The starting design is a 77-residue minibinder that lays its second and third helices against the target, a probable glycine cleavage system H protein from a Candidatus Bathyarchaeota archaeon.

Target sequence: MIKVGEYEILTGLYYTKEHEWARMEGDHFKIGITDYAQKSLHEIVYVDLPEIGKTVAQMEPIGTVESVKSVSEIYSPLSGKIIKVNEELEESPELVNESPYDAGWIVIIKPQALEKELKTLMTSEQYAEFIRELLKSEEDSI

Starting binder sequence: SRMKREFMAEFREVYAAGGPNGREKLIEHAWDKLRALNREEKAIREAGEPEGIAMLPHIARTRKAVIEALQEVLAEQ

A model of the two together, with the target as the first chain:
Amino acid sequence: MIKVGEYEILTGLYYTKEHEWARMEGDHFKIGITDYAQKSLHEIVYVDLPEIGKTVAQMEPIGTVESVKSVSEIYSPLSGKIIKVNEELEESPELVNESPYDAGWIVIIKPQALEKELKTLMTSEQYAEFIRELLKSEEDSI
Amino acid sequence: SRMKREFMAEFREVYAAGGPNGREKLIEHAWDKLRALNREEKAIREAGEPEGIAMLPHIARTRKAVIEALQEVLAEQ
Repeated sequence: MIKVGEYEILTGLYYTKEHEWARMEGDHFKIGITDYAQKSLHEIVYVDLPEIGKTVAQMEPIGTVESVKSVSEIYSPLSGKIIKVNEELEESPELVNESPYDAGWIVIIKPQALEKELKTLMTSEQYAEFIRELLKSEEDSI
Repeated sequence: SRMKREFMAEFREVYAAGGPNGREKLIEHAWDKLRALNREEKAIREAGEPEGIAMLPHIARTRKAVIEALQEVLAEQ
């Protein structure tokens, strides 16, 4: 676990600049949003989940997270086929706030261009530096 | 919309009734409504009946009205 300010960053994951994470689990990937993203959204009240079987391109929208503050699209870190969705989020969307890296996962995908696309994602250390720069930029804008 | 305005009026009353806990009480109230809508939608899709499926657009509009009313009432506070 890396901490940048109040934000937790789980090590061993891959990250996007839109604040999604991807965890390798055998031949497929579990996808969710980061601690930074869920804190920025505040209380999440609805998650719009995609259909199982849908094929998506890298960084294509796969659903939305809707909060008391705003609506944010969820982008796929990798091209692939959606093979599972977290149905618990229908009853308990707050799991995304409470457990963004574990119980709050959103979809599982089977990647279709893994070797090419994985290299384009940030490591946990690279995402930590990205968040440090974001926070520094926000501070300088005051 | 009329539906959003009706939810806003209800939500303002829930917020006020909660006193110092108004925000928490309102979010909890909205969560209960959204869960009920999601259960109804799931039941409709599982049943597959044409009359139920015809109601799915109304459920979607209701969900949107609840979320927008929630966001707007909380922003007023």

All structures and binding changes here are computed predictions, not laboratory measurements.

On binder helix 2, I27, W31 and L34 cover the target's E43, V45 and V68, while R23, R35 and R39 form salt bridges with the target's E43, E94 and E91, respectively. On helix 3, R63, I67, L70, Q71 and L74 lie along the target's V45, Y46 and the stretch from E66 to V68. Each mutant is compared with its parent, the best design so far.

The first mutant, L to I at position 34, is predicted to bind better. Leucine on helix 2 touches the target's V45, whereas isoleucine reaches Y46 too, and the binder's Q71 gains contact with the target's K69. Branching closer to the backbone may fit this hydrophobic patch more snugly. This mutant becomes the parent.

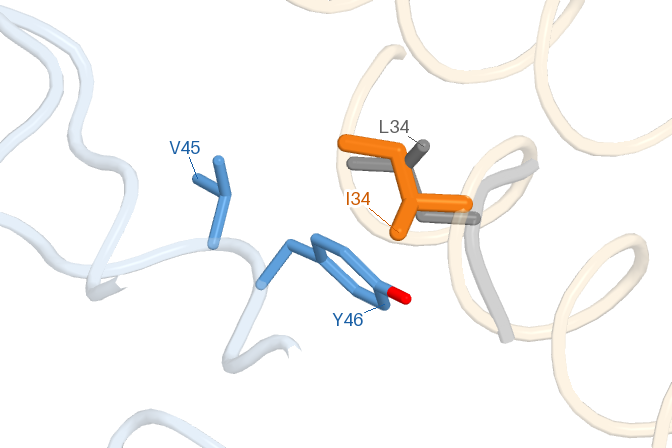
L to I at position 34, with the old side chain in gray, the new one in orange and the target's V45 and Y46 in blue. Throughout, dashed lines are the polar contacts of just the one model drawn; the text counts only contacts that most of the models share.

Changing R to L at position 23 is predicted to be very damaging. The arginine on helix 2 pairs with the target's E43, which leucine cannot do. The mutant cannot be placed reliably on the target, however, so blaming the lost charge is only a guess. R23 stays.

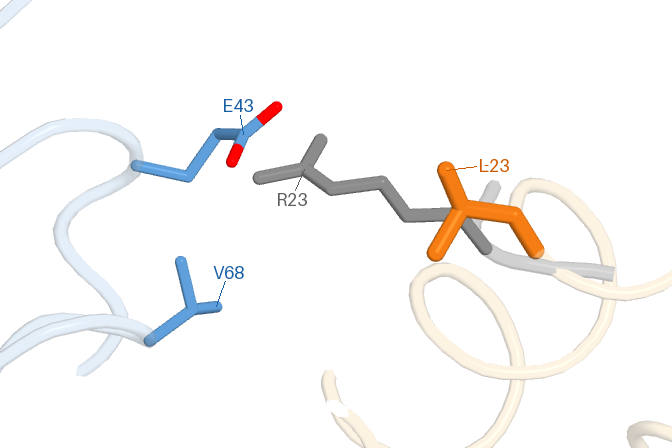
R to L at position 23, with the target's E43 and V68.

With R to K at position 39, predicted binding is reduced. Arginine on helix 2 rests against the target's E91 and forms a salt bridge with it, while lysine hardly reaches it. The binder's Q71 also loses the target's K69. Lysine keeps the charge but may be too short in this parent, and the change is dropped.

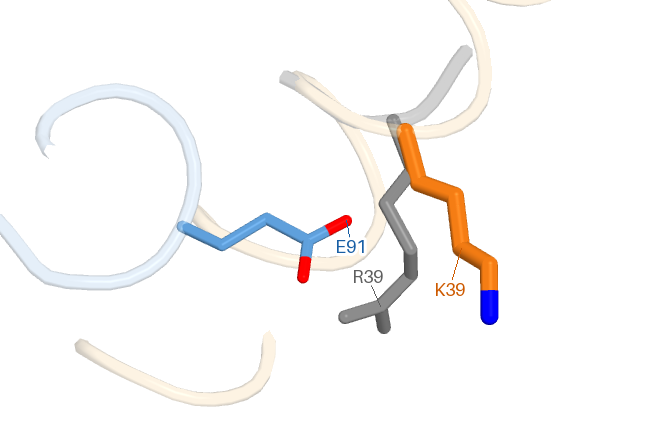
R to K at position 39, beside the target's E91.

The mutant with L to W at position 74 is expected to be a much stronger binder. Leucine on helix 3 meets only the target's V68; tryptophan spans V68 and E43, and the binder's I27 picks up the target's V45. The broad ring plausibly buries more surface. The salt bridge from the binder's R23 to E43 disappears, so that pairing is dispensable here. W74 is carried forward.

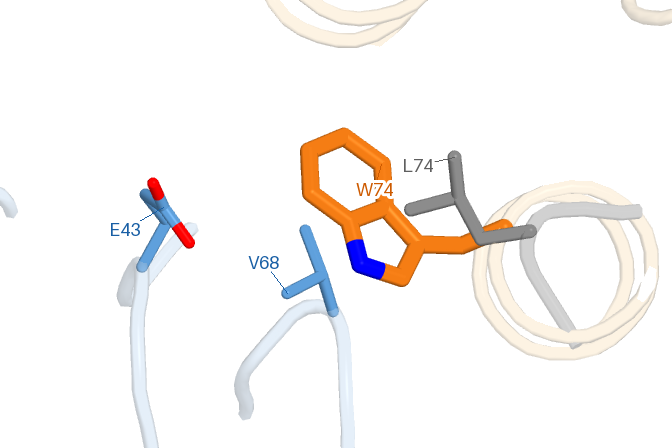
L to W at position 74, with the target's E43 and V68.

Next, W to R at position 31 is predicted to be advantageous. In the current parent, this helix 2 tryptophan lies against the target's P93 and E94. Arginine keeps E94, contacts V45 and hydrogen-bonds to the backbone of the target's I44. A flexible chain with a polar tip may suit this spot well enough to offset the binder's I27 losing V45 and V68. R31 joins the parent.

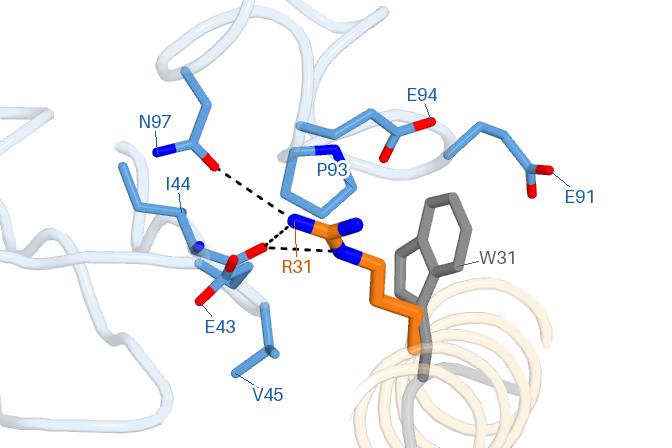
W to R at position 31, among target residues including I44, V45, P93 and E94.

Predicted binding is essentially unchanged by K to N at position 42. On helix 2, a salt bridge to the target's E90 gives way to a hydrogen bond with the same residue, suggesting that a neutral polar group suffices. The parent keeps K42.

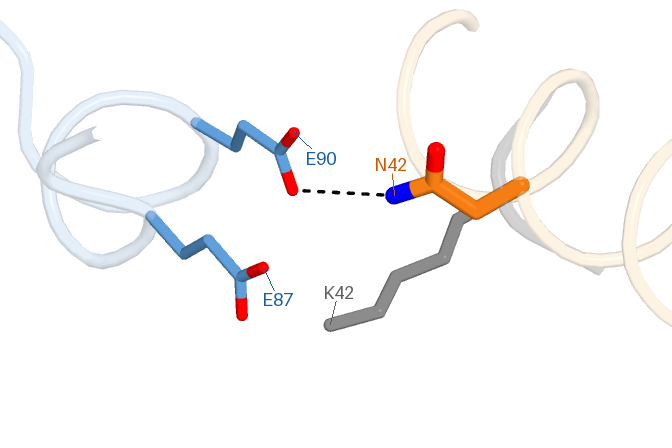
K to N at position 42, near the target's E87 and E90.

A mutant carrying I to N at position 27 is predicted to bind far worse. Isoleucine on helix 2 leans on the target's E43; asparagine hydrogen-bonds to it instead, and the binder's R31 loses the target's E94. The new bond probably cannot repay the loss of nonpolar bulk and the cost of taking an amide out of water. I27 stays.

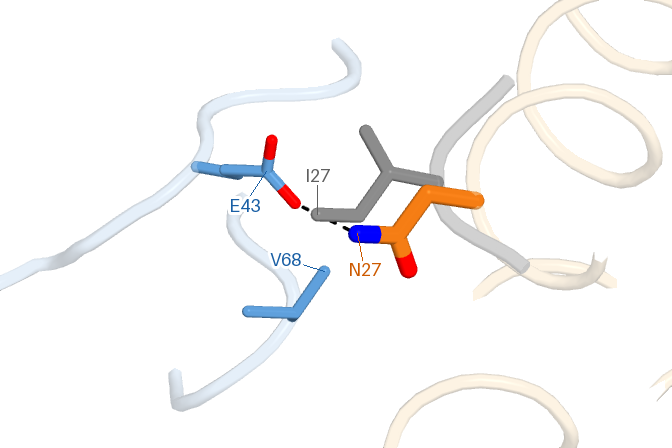
I to N at position 27, with the target's E43 and V68.

The change I to L at position 27 is predicted to be tolerated. Leucine preserves the contact with the target's E43, although the binder's R31 slips off the target's V45 and E94. Since the E94 contact goes in both mutants at this position, asparagine's polarity is the likelier cause of its penalty. The parent is retained.

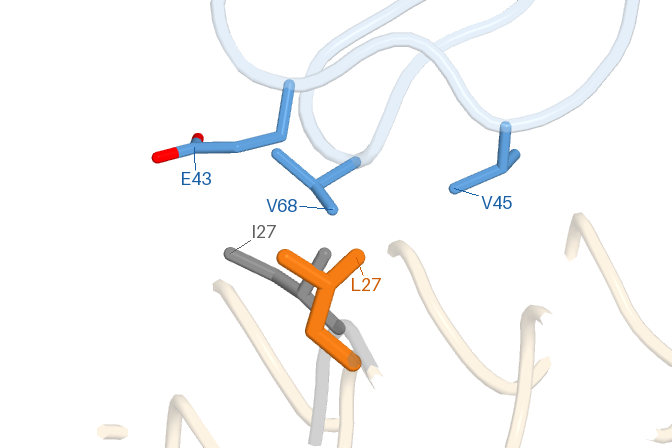
I to L at position 27, with the target's E43, V45 and V68.

Changing K to R at position 42 leaves predicted binding about the same. Arginine holds the salt bridge to the target's E90 and adds another to E87. Ion pairs often earn little where water competes for them, which may apply here. The change is not kept.

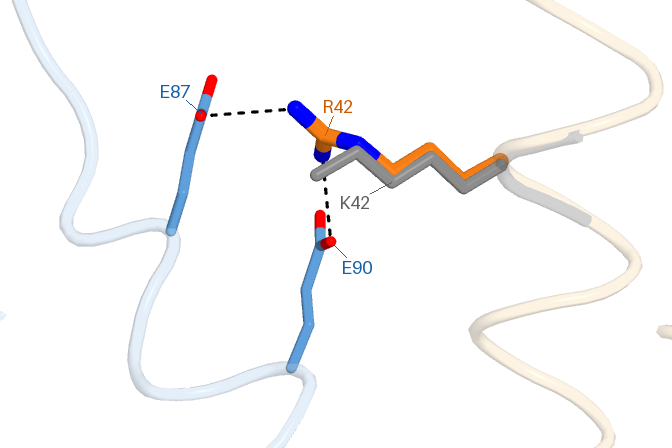
K to R at position 42, near the target's E87 and E90.

A charge reversal, R to E at position 39, is predicted to be tolerated. The salt bridge with the target's E91 is replaced by neighbouring negative charges, and the binder's K42 loses its pairing with the target's E90. These contacts look unfavorable and do not explain the outcome. R39 remains.

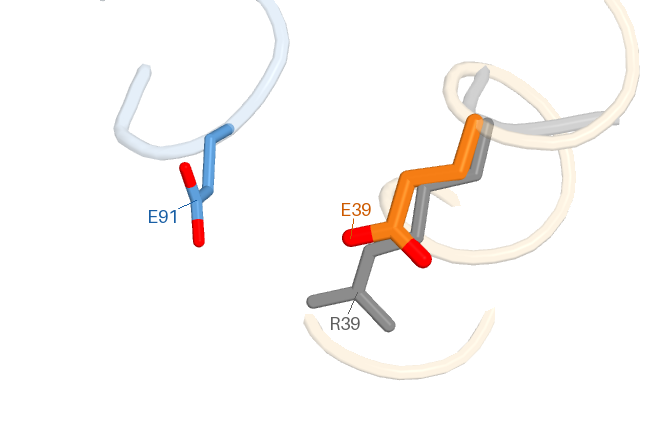
R to E at position 39, beside the target's E91.

With Q to R at position 71, the mutant is expected to bind about as well as the parent. Glutamine on helix 3 hydrogen-bonds to the target's S67 backbone and touches V68 and K69. Arginine keeps S67 and V68, trades K69 for packing and a backbone hydrogen bond at S70, and forms a salt bridge with E66. The binder's I27 also regains V68. The cost of ordering a long side chain may cancel these gains, and Q71 stays.

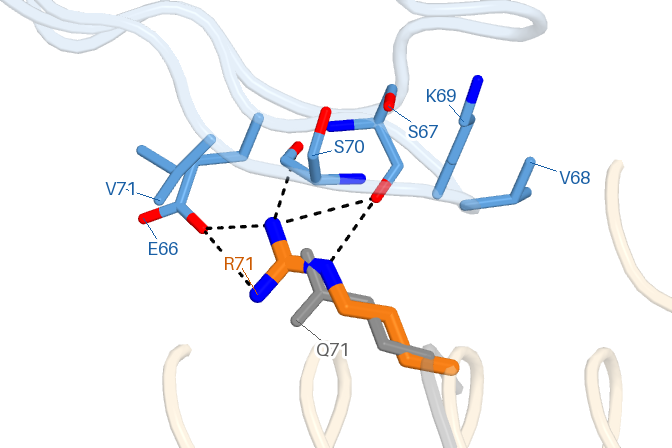
Q to R at position 71, along the target's E66 to V71.

The change R to N at position 39 is predicted to be neutral. The short amide only grazes the target's E91, so the salt bridge it replaces seems to contribute little in this parent, which is retained.

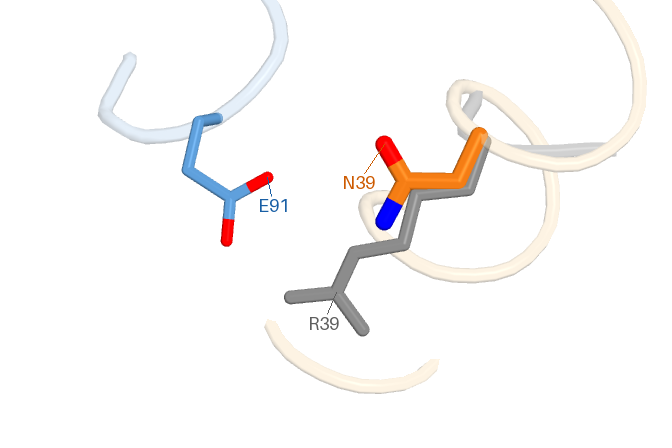
R to N at position 39, with the target's E91.

Made in the current parent, R to K at position 39 leaves predicted binding unchanged. Lysine gives up the salt bridge to the target's E91 and finds no lasting partner. The same change was predicted to be damaging before W74 and R31 arrived, so the interface may now depend less on this position. It is not adopted.

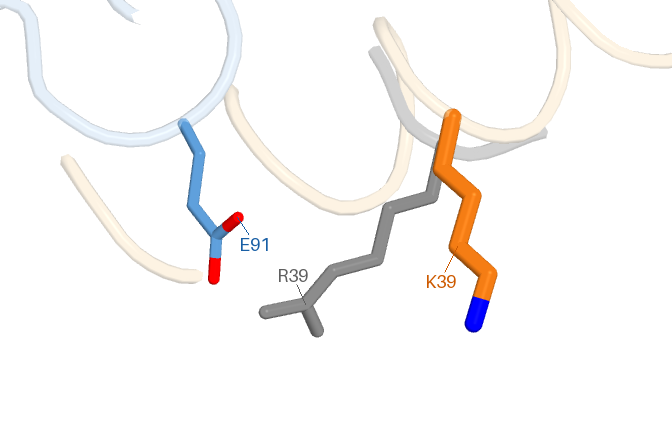
R to K at position 39, with the target's E91.

The mutant with R to L at position 31 is expected to be neither a stronger nor a weaker binder. Leucine loses the target's E94 and the bond to the I44 backbone but sits against V45 and P93, while the binder's I27 recovers the target's V68. Hydrophobic contact apparently substitutes for the polar interaction. The parent keeps R31.

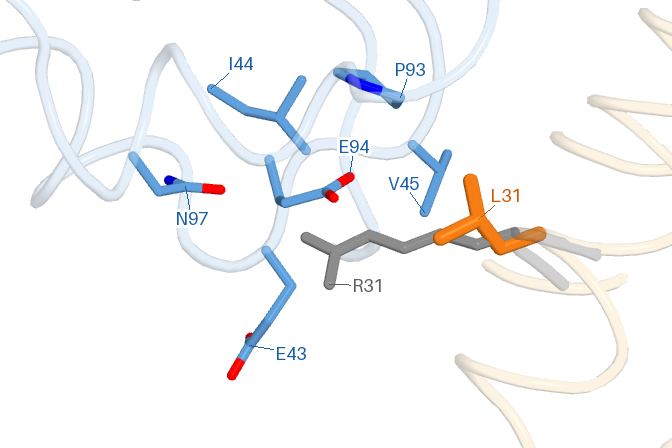
R to L at position 31, among target residues including I44, V45, P93 and E94.

Predicted binding holds steady with R to H at position 39. Histidine offers the target's E91 a hydrogen bond in place of the salt bridge, consistent with a position that has become permissive. The change is set aside.

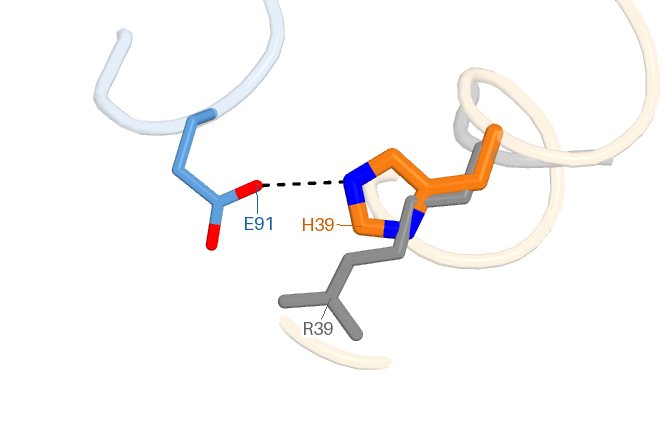
R to H at position 39, beside the target's E91.

Changing I to L at position 67 is predicted to be tolerated. Either side chain on helix 3 rests on the target's Y46 and E66, though with leucine the binder's I34 loses the target's V45. Branching seems to matter little here, and I67 stays.

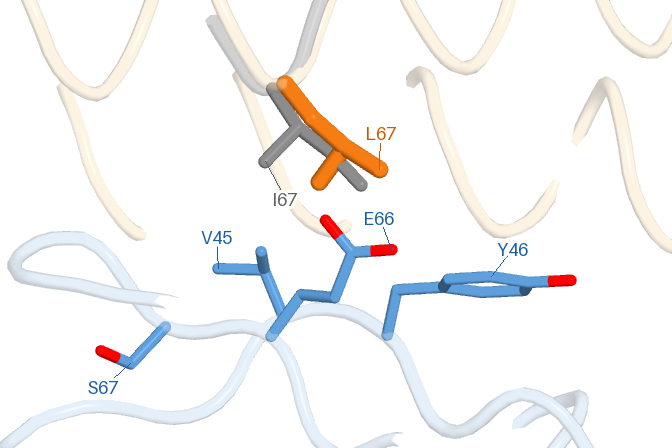
I to L at position 67, with the target's V45, Y46, E66 and S67.

The best design overall combines L to I at position 34, L to W at position 74 and W to R at position 31. Its interface is modelled with confidence, and it is predicted to bind far better than the starting design.

Final binder sequence: SRMKREFMAEFREVYAAGGPNGREKLIEHARDKIRALNREEKAIREAGEPEGIAMLPHIARTRKAVIEALQEVWAEQ

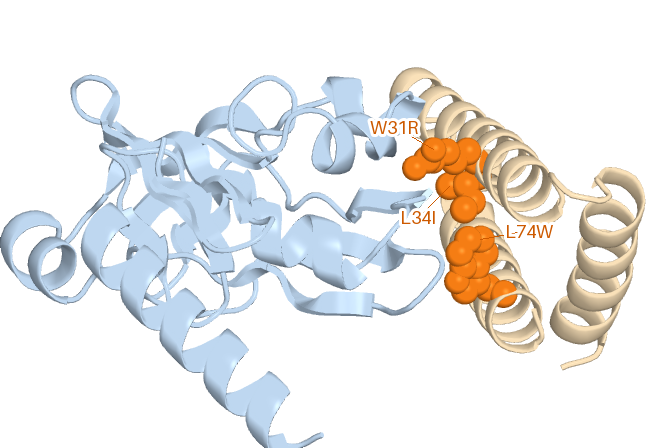
The final complex, with the target in pale blue, the binder in pale orange and the side chains that differ from the start as orange spheres.

For this target, the predictions favor hydrophobic cover over V45, Y46 and V68, supplied by the binder's I34, I67, L70 and W74. Isoleucine is preferred to leucine at position 34, and either serves at 67. Tryptophan is strongly preferred to leucine at 74, even though its contact with the target's E43 is absent from the final model. Position 27 favors an aliphatic side chain against E43, and at 31 arginine improves on tryptophan, with leucine doing about as well as arginine.

Around this core, the binder's R35, N38 and Q71 hydrogen-bond to the target's backbone, and R63 to Y46, though of these only position 71 was varied. Binder positions 39 and 42 accept several polar side chains once the core is in place, and extra salt bridges from 42 or 71 bring no predicted gain. The predictions argue most strongly against a small polar residue such as asparagine at position 27, and against leucine in place of arginine at position 23.